Designing a nanobody against a Streptomyces HNH endonuclease motif protein

The target is an HNH endonuclease signature motif containing protein from Streptomyces.

Target sequence: MADPALRYAELNARAERAVRDGKSHRPRSQGGQRLSRIAASRHAVLERSQGACENPRCPDPRYTSALGRNGSYLLEVDHIDDHAKGGADLPRAMIALCPNCHALKTRGTVSDSFRDLLRATALVRHQELLTKAR

Starting nanobody, numbered sequentially along the chain: QVQLQESGGGLVQPGGSLRLSCAASGSDGRIFGMGWYRQAPGKQREQVATIYGDTIINYADSVKGRFTISRDNAKNTVYLQMNSLKPEDTAVYYCNALSIGSGRRIEDSWGQGTQVTVSS

Structure prediction before any mutation:
Amino acid sequence: MADPALRYAELNARAERAVRDGKSHRPRSQGGQRLSRIAASRHAVLERSQGACENPRCPDPRYTSALGRNGSYLLEVDHIDDHAKGGADLPRAMIALCPNCHALKTRGTVSDSFRDLLRATALVRHQELLTKAR
Amino acid sequence: QVQLQESGGGLVQPGGSLRLSCAASGSDGRIFGMGWYRQAPGKQREQVATIYGDTIINYADSVKGRFTISRDNAKNTVYLQMNSLKPEDTAVYYCNALSIGSGRRIEDSWGQGTQVTVSS
């Protein structure tokens, strides 16, 4: 029953700290540091989603994710843009999608307008939750 | 429940101009994005122009430089200025609004559409 806005703000702050620490410190494993940043961001995005597909035009608008063995939602969390093309490892650059919408994004014909819709959705939900968490 | 009312469509000659308007009403009050889509006979609905928040504006390549989207947030109204119209712009134009509904889901609302016909 935790407040989703407070939970998201905590997870987002954790992700932001992990990114900042990676810039100023170079531990033995760069891969492990990136995986830690992705894990924090993934948890934040799953909390933001509340188990629903974040594609506003999801063909199954009533889709609600089941919970996995660790109690987290089974949505696919993905960078909206390719990481190599500037996608940050932060929750505002990521989206939680049901399996069908994730397949569309990764294996379908994806227009610039579809990515813009996902970007806008992620940014608006991010800002709304941070505002409510104050 | 956001309700959308389009206006401004009609018949115009090639090279002419039209201005579409779409007013949003309803109890939700949290419209974060609005836009225009169009559907020509036998084709899928396609994005024409969108404005999300106040900062993310996108145009279809086929209308860049000819169409301009703008929004009056005080009136929850979006406009599409269409200049240099071509026969291939002929379609039903639909207004779209994205809002944050109960339970924080993004809700997608559509108008009934307004016909734009570009013909000699």
């Amino acid at each position: 029953m935790a407040d989703p806005a407070l939970r998201y703000a905590e997870l987002n702050a954790r992700a932001e700290r992990a990114v900042r620490d990676g810039k100023s410190h170079r531990p033995r494993s760069q891969g492990g540091q990136r995986l830690s940043r992705i894990a924090a961001s993934r948890h934040a995005v799953l909390e933001r989603s509340q188990g629903a597909c974040e594609n506003p035009r999801c063909p199954d608008p009533r889709y609600t994710s089941a919970l996995g063995r660790n109690g987290s939602y089974l949505l696919e969390v993905d960078h909206i843009d390719d990481h190599a093309k500037g996608g940050a490892d932060l929750p505002r650059a990521m989206i939680a999608l049901c399996p069908n919408c994730h397949a569309l994004k990764t294996r379908g014909t994806v227009s610039d307008s579809f990515r813009d819709l996902l970007r806008a959705t992620a940014l608006v939900r991010h800002q709304e939750l941070l505002t409510k968490a104050r | 429940q956001v309700q959308l009312q389009e206006s401004g469509g009609g018949l115009v000659q090639p090279g002419g101009s039209l201005r579409l308007s779409c007013a949003a009403s309803g109890s939700d009050g949290r419209i974060f994005g609005m836009g225009w889509y169009r559907q020509a006979p036998g084709k899928q609905r396609e994005q024409v122009a969108t404005i999300y928040g106040d900062t993310i504006i996108n145009y279809a390549d086929s209308v860049k430089g000819r169409f301009t989207i703008s929004r009056d947030n005080a009136k929850n109204t979006v406009y599409l200025q269409m200049n240099s119209l071509k026969p291939e712009d002929t379609a039903v134009y639909y207004c779209n609004a994205l809002s944050i509904g109960s339970g924080r889901r993004i809700e997608d609302s559509w108008g009934q559409g307004t016909q734009v016909t570009v013909s000699s």

All structures and effects on binding here are a computer model's estimates, presumably sensible but never measured.

1. Q: What does R104F + D108N do to the starting design? A: Predicted binding is greatly improved. In the binder's CDR3, Arg104 lay near the target's Lys132, a like charge. Phe104 keeps the backbone hydrogen bond to Arg125 and rests against Glu128, Leu129 and Lys132, plausibly replacing repulsion with nonpolar contact. Binder residue 108 trades its salt bridge with Arg57 for a hydrogen bond to the Pro56 backbone. Either mutation could account for the gain, and both are carried forward.

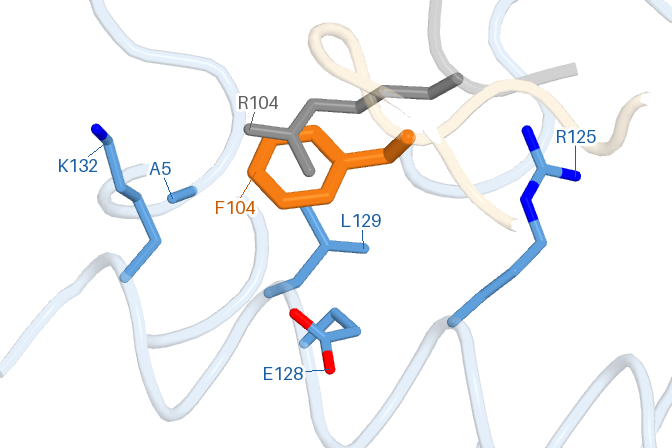
R104F near target Arg125, Glu128, Leu129 and Lys132, with the old side chain gray, the new one orange and target residues blue. These views use one predicted model apiece and draw its polar contacts as dashes; a bond that most other predictions lack is treated as absent in the text.

2. Q: How does Y52G + N108S compare with the best design so far? A: Predicted affinity falls sharply, and the model cannot place the binder reliably. Tyr52 in CDR2 covered the target's Asp116, Leu117 and Ala120, while Asn108 bonded to the Pro56 backbone. Glycine removes a whole aromatic ring, a likely cost, but serine may contribute too.

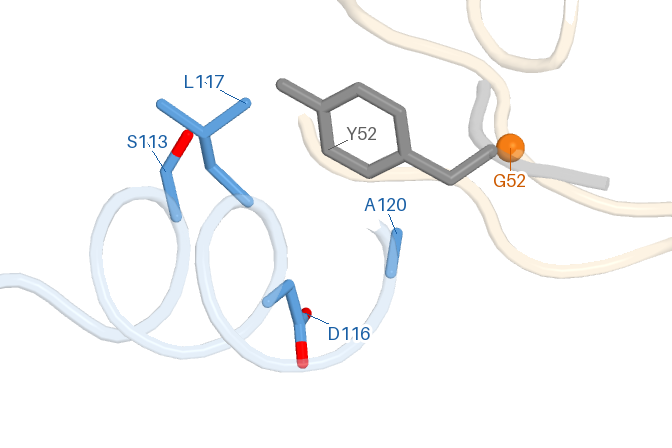
Y52G laid onto the earlier design's pose, with target Ser113, Asp116, Leu117 and Ala120.

3. Q: What happens with L98M? A: Predicted binding is much reduced. Leu98 in CDR3 sat against the target's Pro56, whereas Met98 only grazes Asp116 in a different binding pose. Leucine's compact, branched shape may help hold the original arrangement.

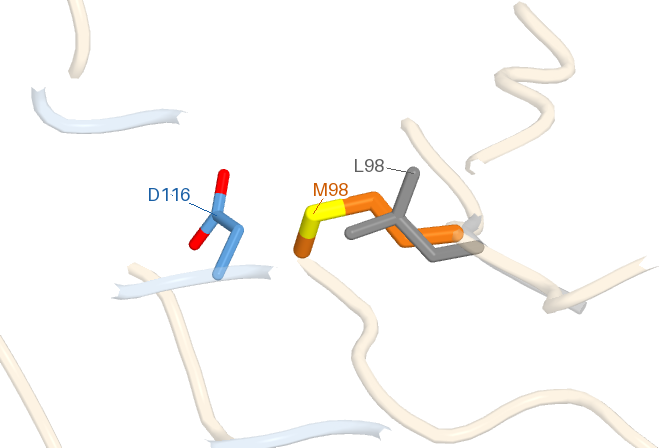
L98M near target Asp116, with the old binder laid onto the new pose.

4. Q: What is the effect of F104L? A: Predicted binding is essentially unchanged. The binder's Leu104 retains the backbone bond to the target's Arg125 and the contacts with Glu128 and Leu129, losing the one with Lys132. A sizeable nonpolar side chain seems sufficient, aromatic or not. Phe104 stays.

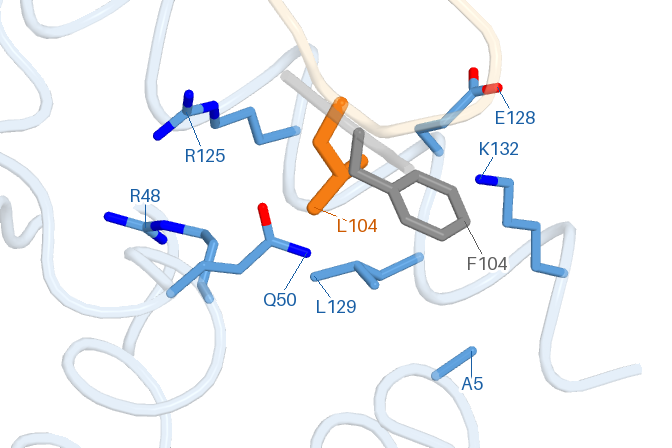
F104L with target residues including Arg125, Glu128, Leu129 and Lys132.

5. Q: How does I56M + L98A fare? A: There is a large fall in predicted affinity. In CDR2, Ile56 touched the target's Asp116, and Met56 extends to Arg119 and Ala120 as well. In CDR3, Ala98 loses leucine's contact with Pro56 and finds no lasting substitute. Losing Leu98 is a plausible cause given design 3, though Met56 is not tested alone.

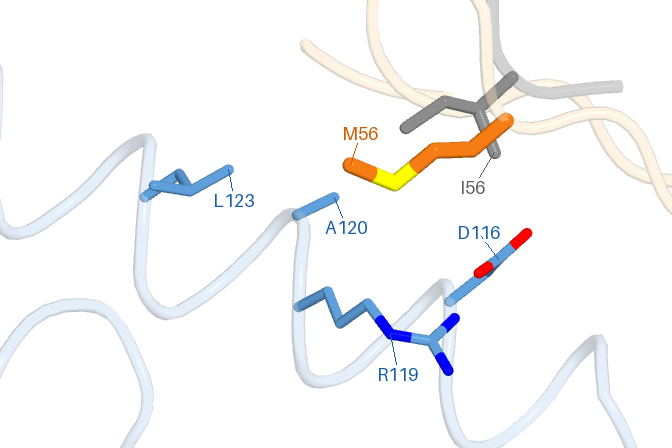
I56M with target Asp116, Arg119, Ala120 and Leu123.

6. Q: What comes of I106Y + N108Y? A: Predicted binding is strongly reduced, with no dependable pose. The binder's Ile106 nestled among the target's Pro56, Thr121 and Arg125, and Asn108 bonded to the Pro56 backbone. Two bulky rings may crowd this part of CDR3, but their effects cannot be separated here.

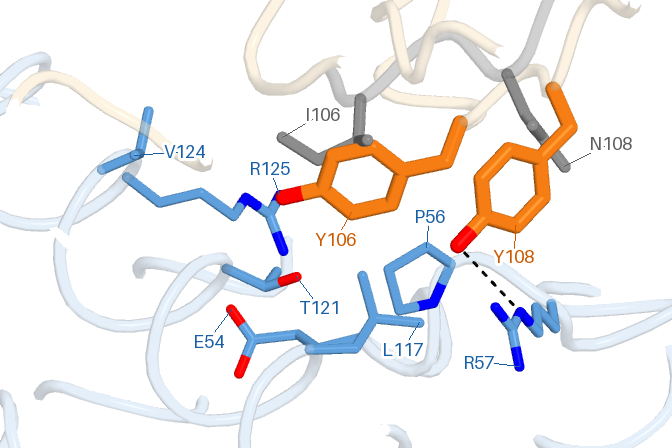
I106Y + N108Y with target residues including Pro56, Arg57, Thr121 and Arg125.

7. Q: What about F32V + G103A? A: Predicted affinity falls steeply, and the binder's placement is again uncertain. Phe32 in CDR1 lay across the target helix at Ala120, Thr121 and Val124, while Gly103 in CDR3 just brushed Gln50. Valine may be too small to cover that largely nonpolar patch, although an effect of alanine on the loop cannot be excluded.

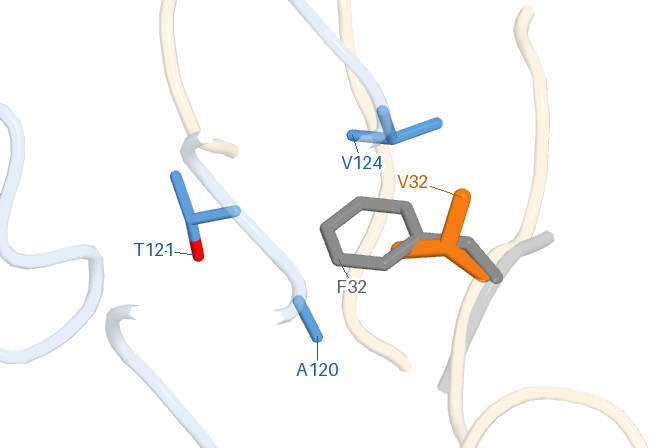
F32V laid onto the earlier design's pose, with target Ala120, Thr121 and Val124.

8. Q: What does N58D + F104V change? A: Predicted binding is reduced. Asn58 in CDR2 hydrogen-bonded to the target's Asp116. Asp58 bonds to the Ser113 backbone instead and puts a negative charge beside Asp116, which probably repels it. The binder's Val104 keeps the same partners as leucine did in design 4. That makes Asp58 the likelier cause, but valine's smaller size could also matter.

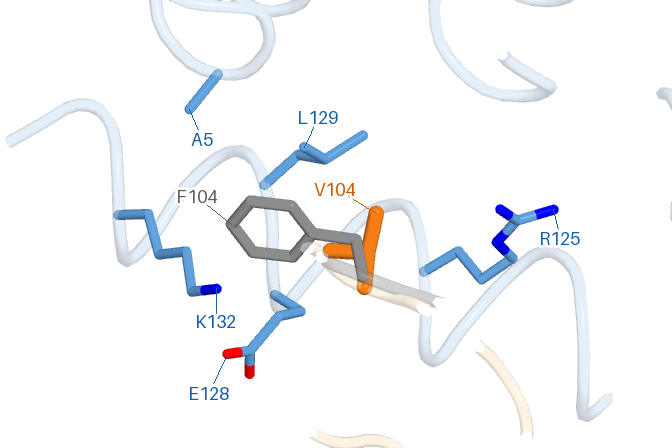
F104V with target Ala5, Arg125, Glu128, Leu129 and Lys132.

9. Q: What does I106Y do alone? A: Predicted affinity falls a long way, and no trustworthy pose emerges. The space that the binder's Ile106 fills between the target's Pro56, Thr121 and Arg125 appears unsuited to a large ring. This mutation could by itself explain design 6.

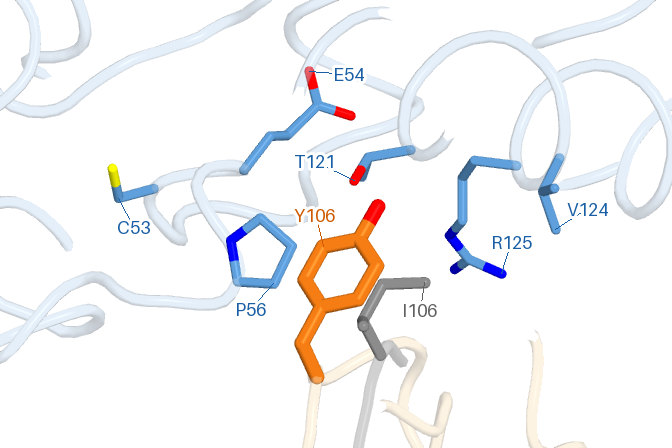
I106Y with target residues including Pro56, Thr121, Val124 and Arg125.

10. Q: What follows from N108D? A: Predicted affinity rises. Restoring the binder's original aspartate gives up the hydrogen bond to the target's Pro56 backbone and recovers close contact and a salt bridge with Arg57. Pairing opposite charges seems worth more than the neutral bond. This becomes the best design so far. It differs from the start only by R104F, which therefore earns the credit for the gain in design 1.

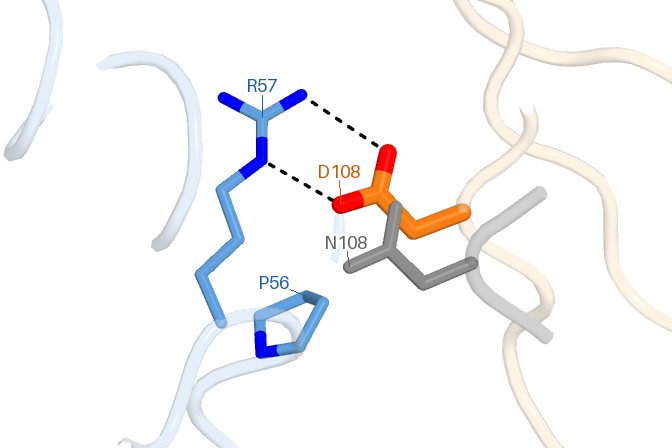
N108D with target Pro56 and Arg57.

11. Q: How does G103P + I106T perform? A: Predicted binding is greatly reduced. The binder's Gly103 had no consistent partner, while Pro103 meets the target's Glu128, Leu129 and Lys132, and neighboring Phe104 loses Glu128. Thr106 only skims Pro56, Thr121 and Arg125, where isoleucine fitted closely. That looser fit may be responsible, though this pair alone cannot settle it.

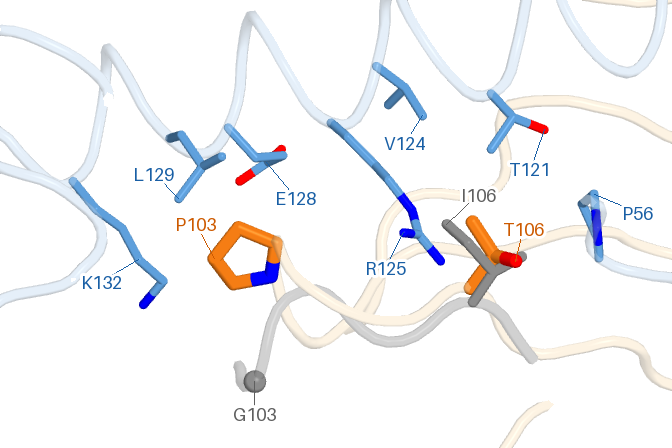
G103P + I106T with target residues including Pro56, Thr121, Arg125, Glu128, Leu129 and Lys132.

12. Q: What is the result of S102N? A: Predicted affinity stays about level. Neither serine nor asparagine at this CDR3 position makes lasting contact with the target, so exchanging these small polar residues probably matters little. Ser102 is kept.

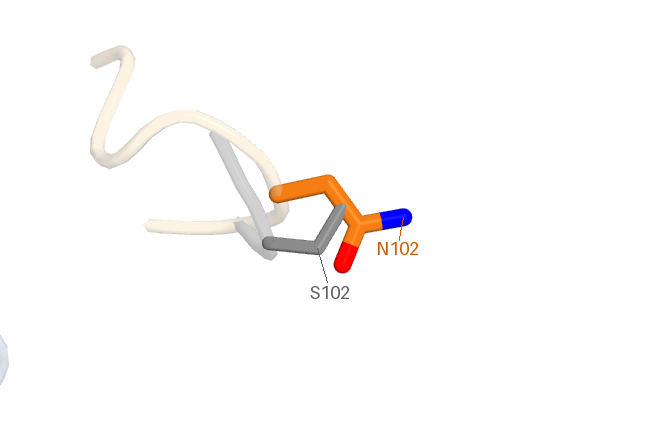
S102N, with no target residue close enough to be drawn.

13. Q: What happens with L98M + I106T? A: Predicted affinity falls heavily. The binder's Leu98 is only lightly in touch with the target's Pro56, Arg57 and Leu117 in the best design so far, and Met98 presses more closely on Pro56 and Leu117. Thr106 again loosens its hold on Pro56, Thr121 and Arg125. Methionine's closer contact does not rescue the pair, and either mutation may contribute to the loss.

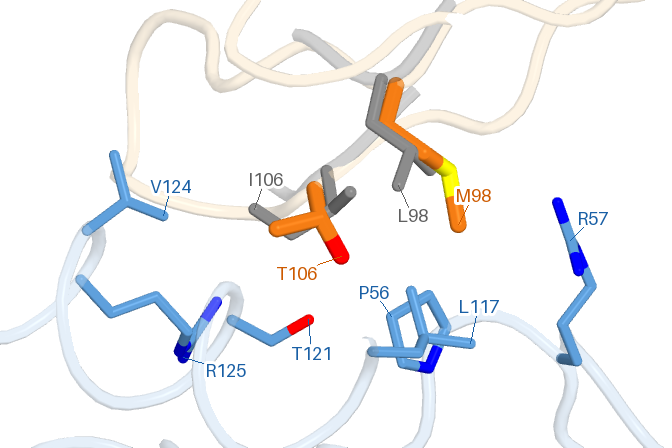
L98M + I106T with target residues including Pro56, Arg57, Leu117, Thr121 and Arg125.

14. Q: What does I106T do by itself? A: Predicted binding is much reduced. The binder's Thr106 keeps contact with the target's Pro56 but loses Thr121 and Arg125, and a new contact between Phe32 and Thr121 does not compensate. Threonine is branched like isoleucine but shorter and polar, so it probably underfills a space that tyrosine overfills. This mutation is enough to account for designs 11 and 13.

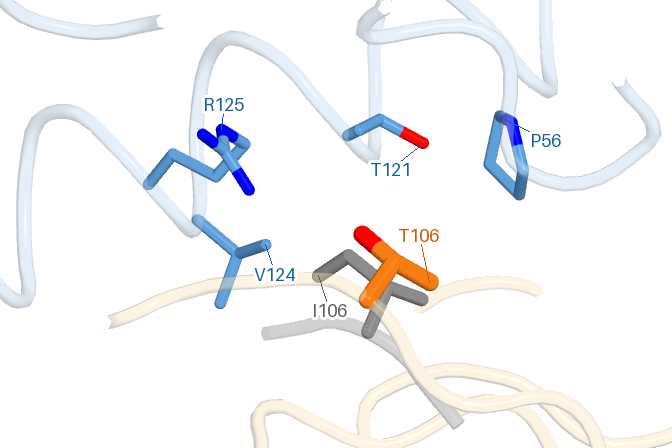
I106T with target Pro56, Thr121, Val124 and Arg125.

15. Q: How does S102N + G103P turn out? A: Predicted binding is about the same. The binder's Asn102 stays clear of the target, while Pro103 gains a backbone hydrogen bond to Arg125 and lies against Glu128, Leu129 and Lys132. Phe104 exchanges Glu128 and Lys132 for Pro4 and Gln50, and Ile106 loses Pro56. The gains and losses seem to cancel, and neither mutation is kept.

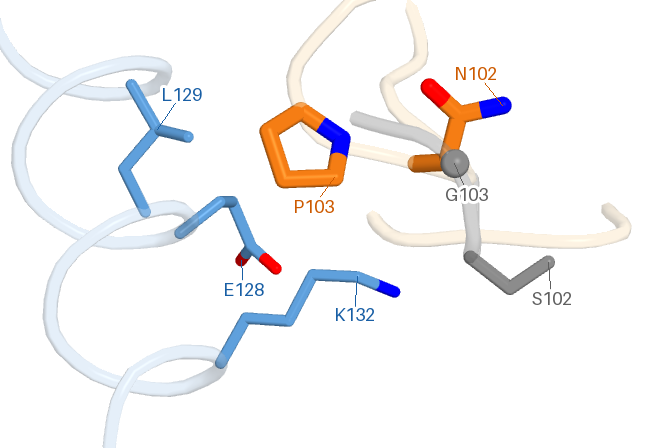
S102N + G103P near target Glu128, Leu129 and Lys132, with the old binder laid onto the new pose.

16. Q: What is the outcome of S102N + I106T? A: Predicted affinity falls markedly. The binder's Asn102 makes glancing contact with the target's Lys132, and Thr106 retains only Pro56. Contact between Phe32 and Thr121 and a hydrogen bond from framework Gln47 to Ser113 do not offset this. Since S102N alone was neutral, the loss most likely comes from I106T.

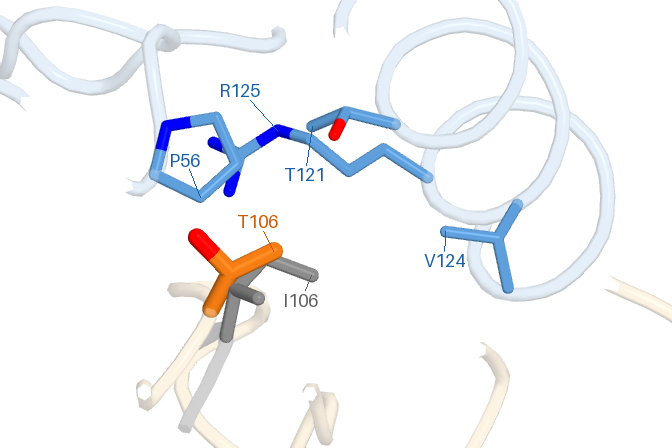
I106T with target Pro56, Thr121, Val124 and Arg125.

The best design overall is design 10, the starting nanobody with R104F. Its predicted binding is greatly improved over the start, with moderate confidence in the modelled interface.

Final sequence: QVQLQESGGGLVQPGGSLRLSCAASGSDGRIFGMGWYRQAPGKQREQVATIYGDTIINYADSVKGRFTISRDNAKNTVYLQMNSLKPEDTAVYYCNALSIGSGFRIEDSWGQGTQVTVSS

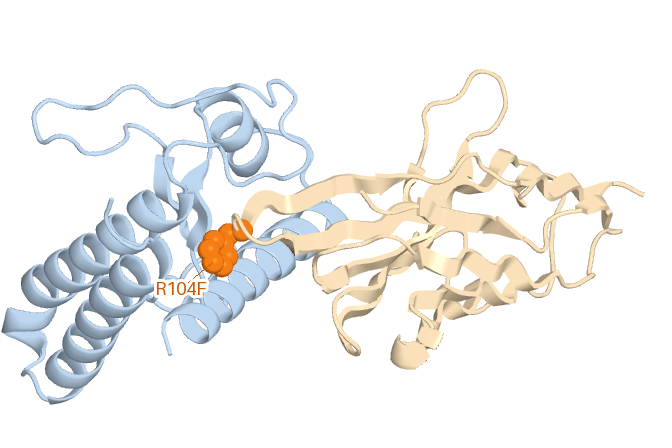
The final complex, with the target pale blue, the binder pale orange and the side chain changed by R104F shown as orange spheres.

What does this target want from a binder? The predictions favor nonpolar coverage of the helical stretch from Asp112 to Lys132, together with polar contacts to the loop residue Arg57. Binder position 104 does best with a sizeable nonpolar side chain, phenylalanine or leucine, against the target's Glu128 and Leu129. Position 106 favors isoleucine between Pro56, Thr121 and Arg125. Position 108 favors aspartate paired with Arg57, which also hydrogen-bonds to the binder's Tyr37 and Asn96. Leu98 is worth keeping, although its light contacts do not fully explain why.

The binder's Phe32 and Tyr52 cover the helix around Ala120, and Asn58 bonds to the target's Asp116. Keeping them looks prudent, though each was changed only alongside another mutation. The binder's Arg30, in a salt bridge with Glu128, and Ile100, against Val124, Arg125 and Glu128, also contribute contacts but were never varied. Positions 102 and 103 accept asparagine and proline with no predicted gain.

The predictions argue against arginine at 104 beside the target's Lys132, tyrosine or threonine at 106, methionine at 98 and, less certainly, a negative charge at 58 or smaller side chains at 32 and 52.